# Shaping an antibody interface against a Haloferax repressor-like protein

The surface covered by the antibody in this study ran across several helices and a connecting loop of the phage PhiH1 repressor-like protein from Haloferax. It mixed acidic and basic side chains with nonpolar and aromatic ones. All structures and binding outcomes described here were computed, with no affinity measurements behind them.

Target sequence: MRRRADWWVLADDMILEYISDEGTGTPKVISKEIDRSQGYVNQRCSLLESYGLLTKVARGVYTLSEAGKQYLSEDLDASTLEKSE

Starting antibody Fv: VH: EVQLVQSGAEVKKPGASVKVSCKASGYTSDDSYDHWVRQAPGQGLEWIGGIDPDDGEPKYRQKFQGRVTMTADTSTSTVYMELSSLRSEDTAVYYCARRVKDSGDDSHIYRTDVWGQGTLVTVSS VL: DVQVTQSPSSLSASVGDRVTITCRSSQSDPRSRWQYVASWYLHKPGKAPQLLIYENDHRLSGVPDRFSGSGSGTDFTLTISSLQPEDFATYYCMQKYYKLRTFGQGTKVEIK

Computed backbone of the complex, before any changes:
Amino acid sequence: MRRRADWWVLADDMILEYISDEGTGTPKVISKEIDRSQGYVNQRCSLLESYGLLTKVARGVYTLSEAGKQYLSEDLDASTLEKSE
Amino acid sequence: EVQLVQSGAEVKKPGASVKVSCKASGYTSDDSYDHWVRQAPGQGLEWIGGIDPDDGEPKYRQKFQGRVTMTADTSTSTVYMELSSLRSEDTAVYYCARRVKDSGDDSHIYRTDVWGQGTLVTVSS
Amino acid sequence: DVQVTQSPSSLSASVGDRVTITCRSSQSDPRSRWQYVASWYLHKPGKAPQLLIYENDHRLSGVPDRFSGSGSGTDFTLTISSLQPEDFATYYCMQKYYKLRTFGQGTKVEIK
């Protein structure tokens, strides 16, 4: 079972899973896959990046960080993560 | 209120193609996505694929890859599904369905809520 | 490909009964650990399918509160707390993962 933080929503798992499988992702492409608005996905990607679960490699382009991989493999407890400012 | 109106029933011979249209009328949102689903006699529902009606990017279930083509015409608010190399097993009612935005507290979530009336395609020799 | 199996395939019930239908997906790729999301549809002959529940447990506006969804992972449940005459129909779950949507085989709910 994945270990989520208090701030976690279902979309976060779906975003990380998409990017894990595809290598990269943008809010536009991900929003169509997970049935969420593009603006919402953009906000969630920014939040996941601020907690170190995604890495932004260009404007609006995200890859999965090492922490993101560890979360998906159940090797990381997301409640231990600190938000960067 | 959004309505989806499909083209009429078709009778085809094996090996032919069929193109079913699905026209949206009424208010539509910018983040639309259209799905095609069929039901053969005595069978359950089967997802065929979907298309973004704004950029024309389709996705197909592997079973249909190579036989199905989905297209969109934004000027007429119409999407199309063409199925080629028809077999008797393709006899079914074909539905288009549109994902729509939740209007309530979860306005960021989409669901597939609007369905066309269905188009019967009969494949017989 | 993911297979989605509903249980039971059919059932007989009376008005007022509590009905429970389950929906389970298989994992066809053992390397994939996708979070599944389920929707539930009601389907009557000659009519288009009607959405009841989306996103596992979100009841569509206008759907009576006797319908509820629950579950996570690969196992989902539709519950009808008190069956009404208009509820005799075939029910389908649809599970979404990644790029694909897969319907269960359906559950026919018939009057006893």
């Amino acid at each position: 079972m994945r270990r989520r933080a208090d701030w976690w929503v279902l979309a976060d798992d779906m975003i990380l899973e998409y990017i894990s499988d595809e290598g990269t992702g943008t809010p536009k492409v991900i929003s169509k896959e997970i049935d969420r608005s593009q603006g919402y996905v953009n906000q969630r990607c920014s939040l996941l990046e601020s907690y170190g679960l995604l890495t932004k490699v260009a404007r609006g382009v995200y890859t999965l960080s090492e922490a993101g991989k560890q979360y998906l493999s159940e090797d990381l407890d997301a409640s231990t993560l600190e938000k960067s400012e | 209120e959004v309505q989806l109106v499909q083209s009429g029933a078709e009778v085809k011979k094996p090996g032919a193609s069929v193109k079913v249209s699905c026209k949206a009328s009424g208010y539509t949102s910018d983040d639309s996505y259209d799905h095609w689903v069929r039901q053969a006699p005595g069978q359950g529902l089967e997802w065929i694929g979907g298309i973004d009606p704004d950029d024309g990017e389709p996705k197909y279930r592997q079973k249909f890859q190579g036989r199905v083509t989905m297209t969109a015409d934004t000027s007429t608010s119409t999407v199309y599904m063409e199925l080629s190399s028809l077999r008797s097993e393709d006899t079914a009612v074909y539905y288009c369905a549109r994902r729509v935005k939740d209007s309530g507290d979860d306005s960021h979530i989409y669901r597939t809520d609007v369905w066309g009336q269905g188009t019967l395609v009969t494949v017989s020799s | 490909d993911v297979q989605v199996t509903q249980s039971p395939s059919s059932l007989s019930a009376s008005v007022g009964d509590r009905v429970t239908i389950t929906c389970r997906s298989s994992q066809s790729d053992p390397r994939s650990r996708w979070q599944y999301v389920a929707s539930w549809y009601l389907h009557k002959p000659g009519k288009a399918p009607q959405l009841l529940i989306y996103e596992n447990d979100h009841r569509l506006s206008g759907v009576p509160d006797r319908f509820s969804g629950s579950g996570s992972g690969t196992d989902f449940t539709l519950t009808i707390s008190s069956l009404q005459p208009e509820d005799f129909a075939t029910y389908y779950c649809m599970q979404k993962y990644y790029k694909l949507r897969t319907f269960g085989q359906g559950t026919k709910v018939e009057i006893k």

Antibody residues are marked HC (heavy chain) or LC (light chain), and unmarked residues belong to the target. Numbering is sequential along each chain. Each variant was made from the current lead, the best design up to that point, and compared with it.

## 1. LC E55→Y

LC E55, in CDR-L2, formed a salt bridge with R36 of the target. With tyrosine in its place, the variant ranked far lower and was set aside. The complex could not be modelled reliably. A likely cause was the exchange of a negative charge beside R36 for a bulky, neutral ring.

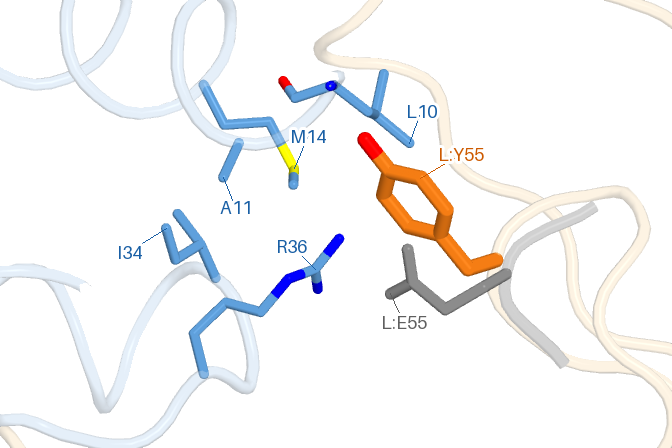
LC E55→Y is overlaid on the earlier pose near L10, M14, I34 and R36, with the old side chain gray, the new one orange and target residues blue. Dashes in these pictures mark polar contacts in a single prediction; the text follows the consensus of the predictions, so the two can differ.

## 2. LC R101→K

In CDR-L3, lysine replaced LC R101, which paired with D35. The result was a predicted loss. The lysine made no steady target contact, although LC K96 gained a hydrogen bond to the E33 backbone. Positive charge alone seemed insufficient here, perhaps because reaching D35 required the longer side chain and broad guanidinium group of arginine.

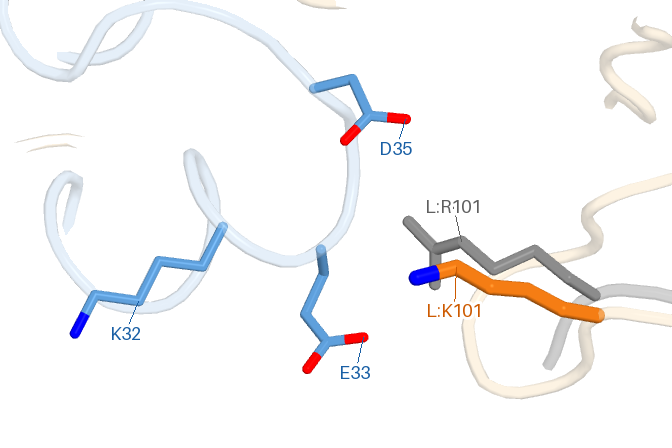
LC R101→K is shown with K32, E33 and D35.

## 3. HC H108→Q

HC H108, in CDR-H3, rested against Y40 and shared a backbone hydrogen bond with S37. Changing it to glutamine was computed to be strongly unfavorable. Both interactions survived, so the local contacts did not explain the result. Elsewhere, packing was lost between HC K59 and E33, LC Q35 and D13, and LC Y98 and E22.

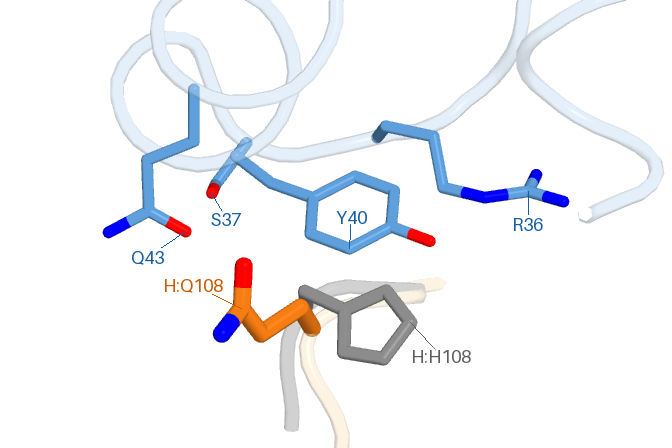
HC H108→Q appears beside R36, S37, Y40 and Q43.

## 4. HC R99→S

HC R99, also in CDR-H3, made a salt bridge with D35 and a hydrogen bond to the S31 backbone. Shortening it to serine left the ranking about the same, and the change was not kept. Serine had no stable contact with the target. The light chain's own salt bridges to D35 may have made this one dispensable.

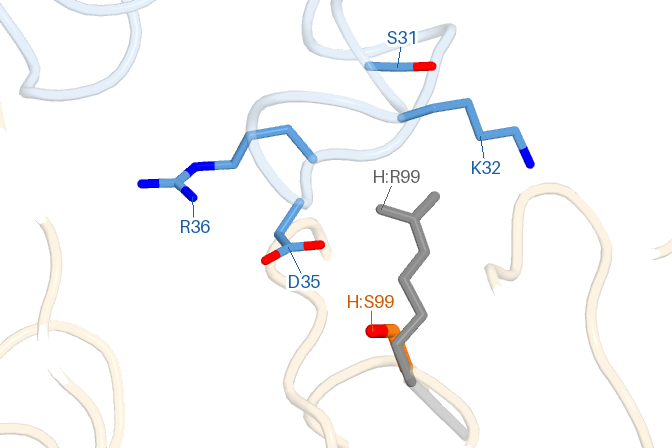
HC R99→S is drawn with S31, K32, D35 and R36.

## 5. HC D31→S and HC R99→Y

This variant put tyrosine in place of HC R99, the partner of S31 and D35, and serine in place of HC D31, which grazed S37 and Q38 from CDR-H1. It was expected to be a much weaker binder and gave no dependable pose. The ring may have crowded the interface, but neither change was tested alone.

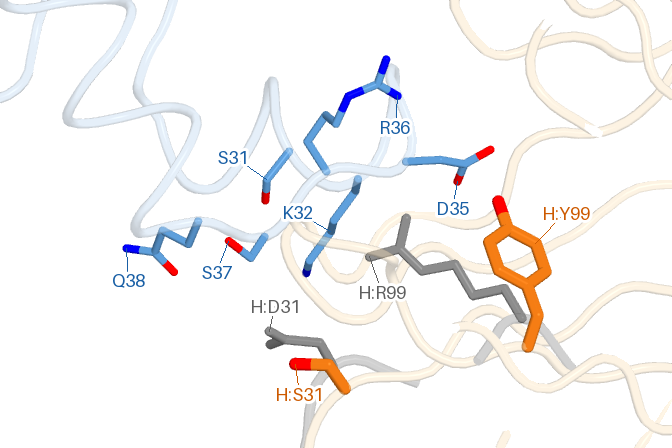
HC D31→S and HC R99→Y are overlaid on the earlier pose near S31, K32, D35, S37 and Q38.

## 6. HC H108→I and LC R33→W

Isoleucine replaced HC H108, which contacted S37 and Y40, while tryptophan replaced LC R33 of CDR-L1, whose backbone hydrogen-bonded to R2. A large predicted loss followed, and the antibody's placement became uncertain. Either a β-branched residue in CDR-H3 or a large ring in CDR-L1 could have disturbed the fit.

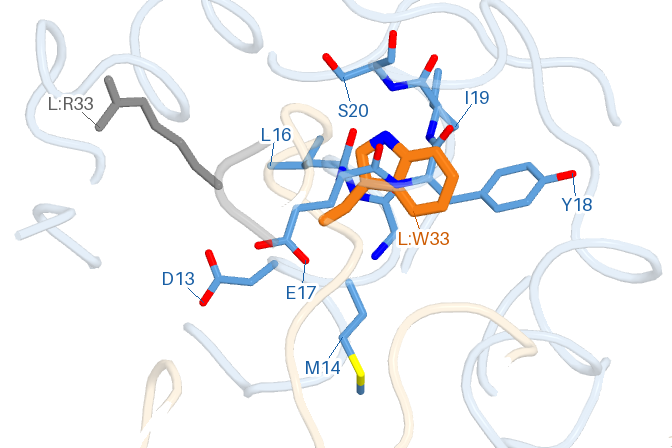
LC R33→W is overlaid on the earlier pose beside the target segment from D13 to S20.

## 7. HC D55→E and LC Y98→N

HC D55, a CDR-H2 partner of K32, was lengthened to glutamate. LC Y98, which lay against Y18, D21 and E22 and hydrogen-bonded to E22, became asparagine. Together the changes were computed to be roughly neutral, and the current lead stayed. HC E55 paired with K28 instead, and LC N98 only brushed D21. The tyrosine's contacts may have been worth little, unless the two changes offset each other.

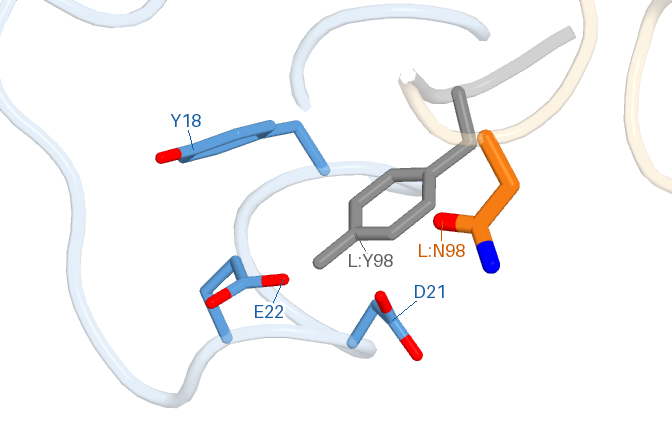
LC Y98→N is shown with Y18, D21 and E22.

## 8. HC H108→I and HC I109→S

Isoleucine again replaced HC H108 beside S37 and Y40, now with serine replacing HC I109, which leaned on R36. The variant ranked far below the current lead, and no trustworthy complex emerged. Both variants carrying HC I108 had fared badly, which cast suspicion on it, although lost packing against R36 was also plausible here.

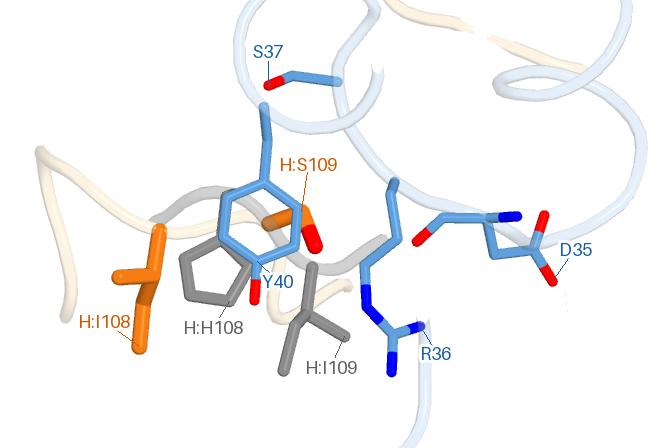
HC H108→I and HC I109→S are overlaid on the earlier pose with D35, R36, S37 and Y40.

## 9. HC R99→Q

HC R99, which bonded to S31 and D35, was next changed to glutamine alone. This was computed to be highly unfavorable and left the binding geometry unresolved. Because serine had been tolerated, loss of the positive charge was not a sufficient explanation, and the contacts offered no other.

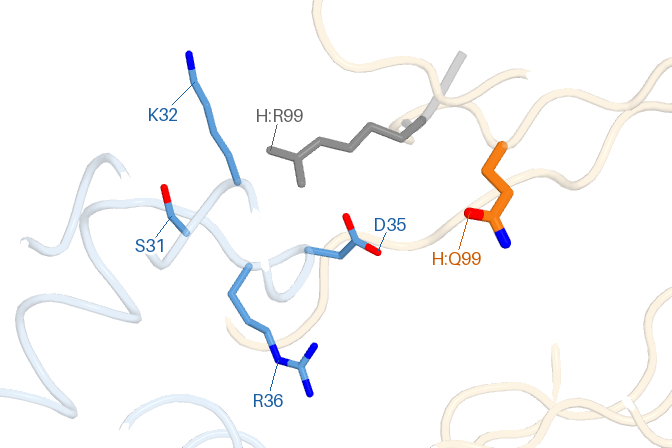
HC R99→Q appears with S31, K32, D35 and R36.

## 10. LC K96→M and LC R101→Y

LC K96 and LC R101 both formed salt bridges with D35. Replacing them with methionine and tyrosine, respectively, brought a large predicted loss. LC M96 scarcely reached M14, LC Y101 hydrogen-bonded to D35, and the heavy chain lost its hydrogen bonds to S31 and S37. A neutral donor was probably a poor substitute for positive charges around the aspartate.

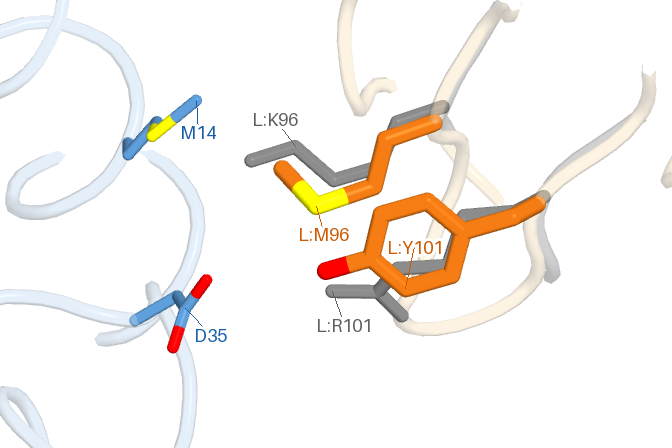
LC K96→M and LC R101→Y are shown near M14 and D35, with the earlier antibody overlaid on the new pose.

## 11. HC Y110→N and LC R33→S

HC Y110 covered D35, R36 and S37 and made a backbone hydrogen bond with D35. It became asparagine, while LC R33, bonded through its backbone to R2, became serine. The variant was expected to be a far weaker binder.

HC N110 had no lasting target contact, whereas LC S33 kept the R2 bond and added one to the L72 backbone. Contacts around K32 were rearranged, and HC R111 paired with D35. The pattern suggested, without proving, that removing the tyrosine was the costly change.

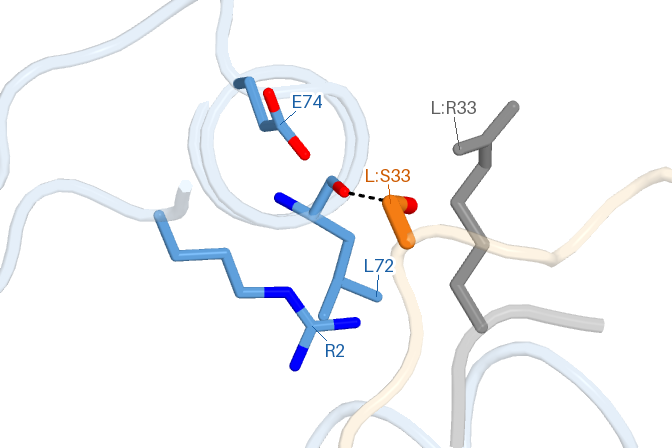
LC R33→S is drawn with R2, L72 and E74.

## 12. LC E55→T and LC R101→F

Threonine replaced LC E55, the salt-bridge partner of R36, and phenylalanine replaced LC R101, a partner of D35. The combination ranked much lower and could not be placed on the target with confidence. Neither new side chain carried a charge, so the loss of complementarity to these neighboring loop residues was a likely cause.

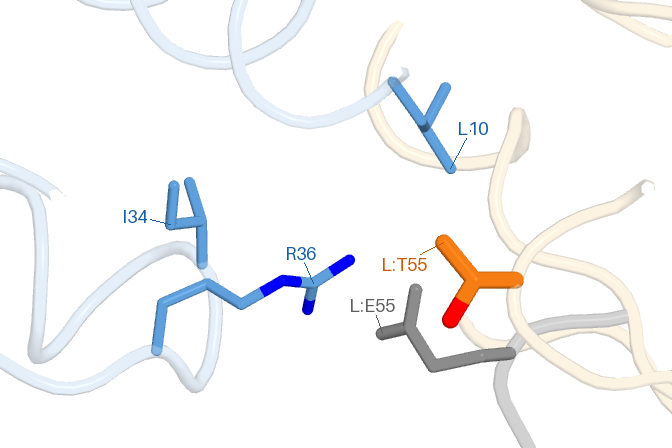
LC E55→T appears beside L10, I34 and R36.

## 13. HC Y110→N

The change to asparagine at HC Y110, whose ring lay along D35, R36 and S37, was now made alone. It produced a large predicted loss, with no reliable pose. This change was therefore damaging even without LC R33→S, probably because a small amide could not replace the ring's broad contact with the loop.

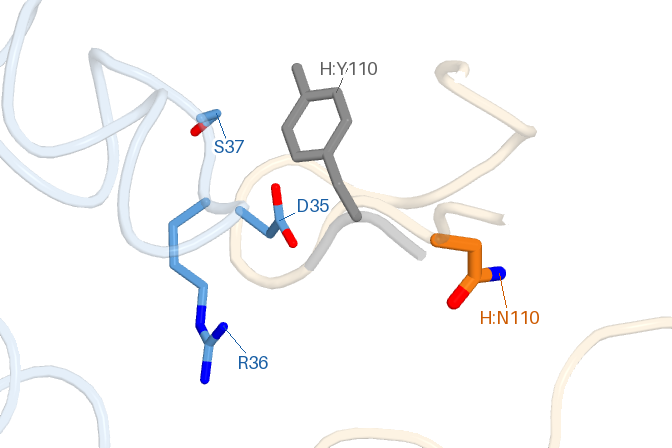
HC Y110→N is shown with D35, R36 and S37.

## 14. LC Y98→F

LC Y98, in CDR-L3, touched Y18, D21 and E22 and hydrogen-bonded to E22. Phenylalanine kept its ring but removed the hydroxyl. The variant ranked higher and became the current lead.

The ring now nestled among E17, Y18, E33 and I34. Without a hydroxyl to satisfy, it may have settled more easily against the nonpolar surfaces of Y18 and I34. Heavy-chain contacts also shifted: K32 gained a hydrogen bond with the HC S32 backbone and packing with HC R99, but lost its salt bridge with HC D55.

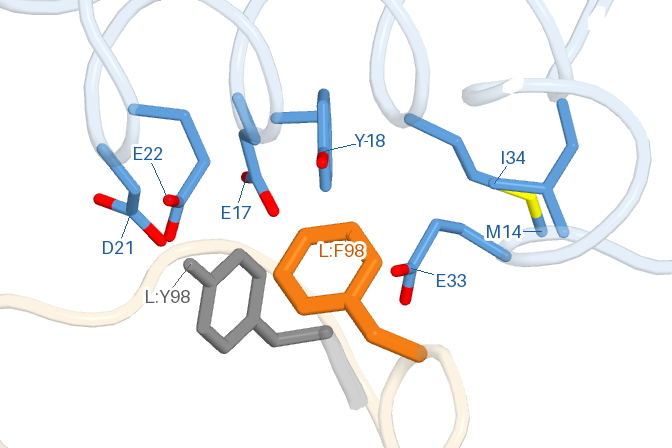
LC Y98→F is drawn among E17, Y18, D21, E22, E33 and I34.

## 15. HC S107→E and LC Q35→T

With LC F98 in place, HC S107 became glutamate and LC Q35 became threonine. Neither old residue held a steady contact in the current lead, although LC Q35 had touched R4, L10, D13 and E17 in the starting design. The pair gave a predicted gain, and both changes were carried forward.

HC E107 formed a salt bridge with R36 and lay against Y40. LC T35 met L10 and M14 and hydrogen-bonded to E17 through both backbone and side chain, while LC W34 lost a backbone bond to E17. Glutamate plausibly suited the nearby positive charge, and threonine offered a methyl group and a hydroxyl to a mixed surface. Their separate contributions remained unknown.

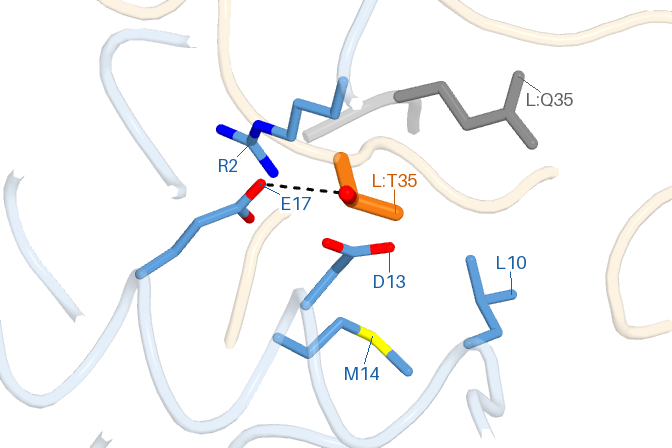
LC Q35→T is shown with R2, L10, D13, M14 and E17.

## 16. HC H108→G

In the current lead, HC H108 packed against S37 and Y40 and retained its backbone bond with S37. Removing the side chain by a change to glycine gave neither a clear predicted gain nor a loss, and the variant was not adopted. Only the backbone bond remained. The histidine ring thus seemed dispensable in this setting, possibly because HC E107 also covered Y40. Glutamine and isoleucine had been tried before that neighbor was introduced.

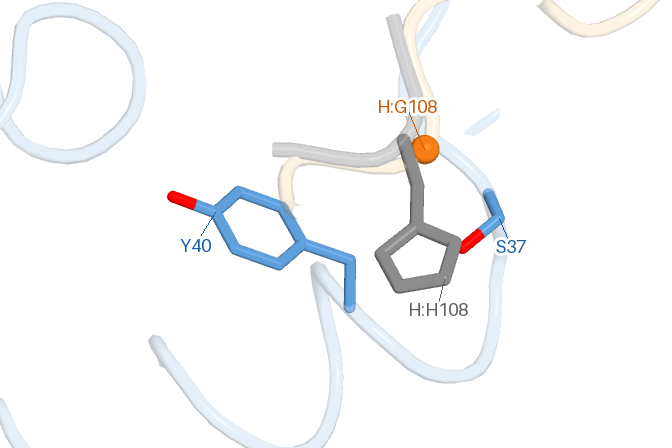
HC H108→G appears with S37 and Y40.

## The final design

Variant 15 was the best overall, carrying LC Y98→F, LC Q35→T and HC S107→E. It ranked far higher than the starting antibody, and its interface was predicted with confidence.

Final sequence: VH: EVQLVQSGAEVKKPGASVKVSCKASGYTSDDSYDHWVRQAPGQGLEWIGGIDPDDGEPKYRQKFQGRVTMTADTSTSTVYMELSSLRSEDTAVYYCARRVKDSGDDEHIYRTDVWGQGTLVTVSS VL: DVQVTQSPSSLSASVGDRVTITCRSSQSDPRSRWTYVASWYLHKPGKAPQLLIYENDHRLSGVPDRFSGSGSGTDFTLTISSLQPEDFATYYCMQKYFKLRTFGQGTKVEIK

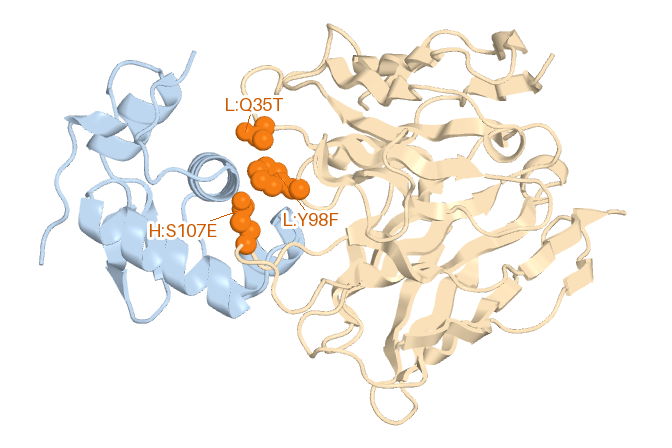
The final complex is shown with the target pale blue, the antibody pale orange and the side chains that differ from the start as orange spheres.

## What the predictions favored

The predictions favored a binder built around the target loop of D35, R36 and S37. Basic side chains at LC K96 and LC R101 met D35, and acidic ones at LC E55 and HC E107 met R36. CDR-H3 held the same loop through backbone hydrogen bonds from HC H108 and HC Y110, with packing from the aliphatic HC I109 and the aromatic HC Y110.

On the neighboring helices, the preference was for a nonpolar ring at LC 98, against Y18 and I34. Threonine at LC 35, spanning L10, M14 and E17, was favored in combination with HC E107.

The predictions argued against neutralizing the light-chain charges facing the loop, substituting even lysine for LC R101, or trading HC Y110 for a small polar residue. HC 99 accepted serine and HC 108 accepted glycine, each in the design where it was tried, yet glutamine was strongly unfavorable at both. At those positions, the safer predicted choices were the original residue or the very small one tested.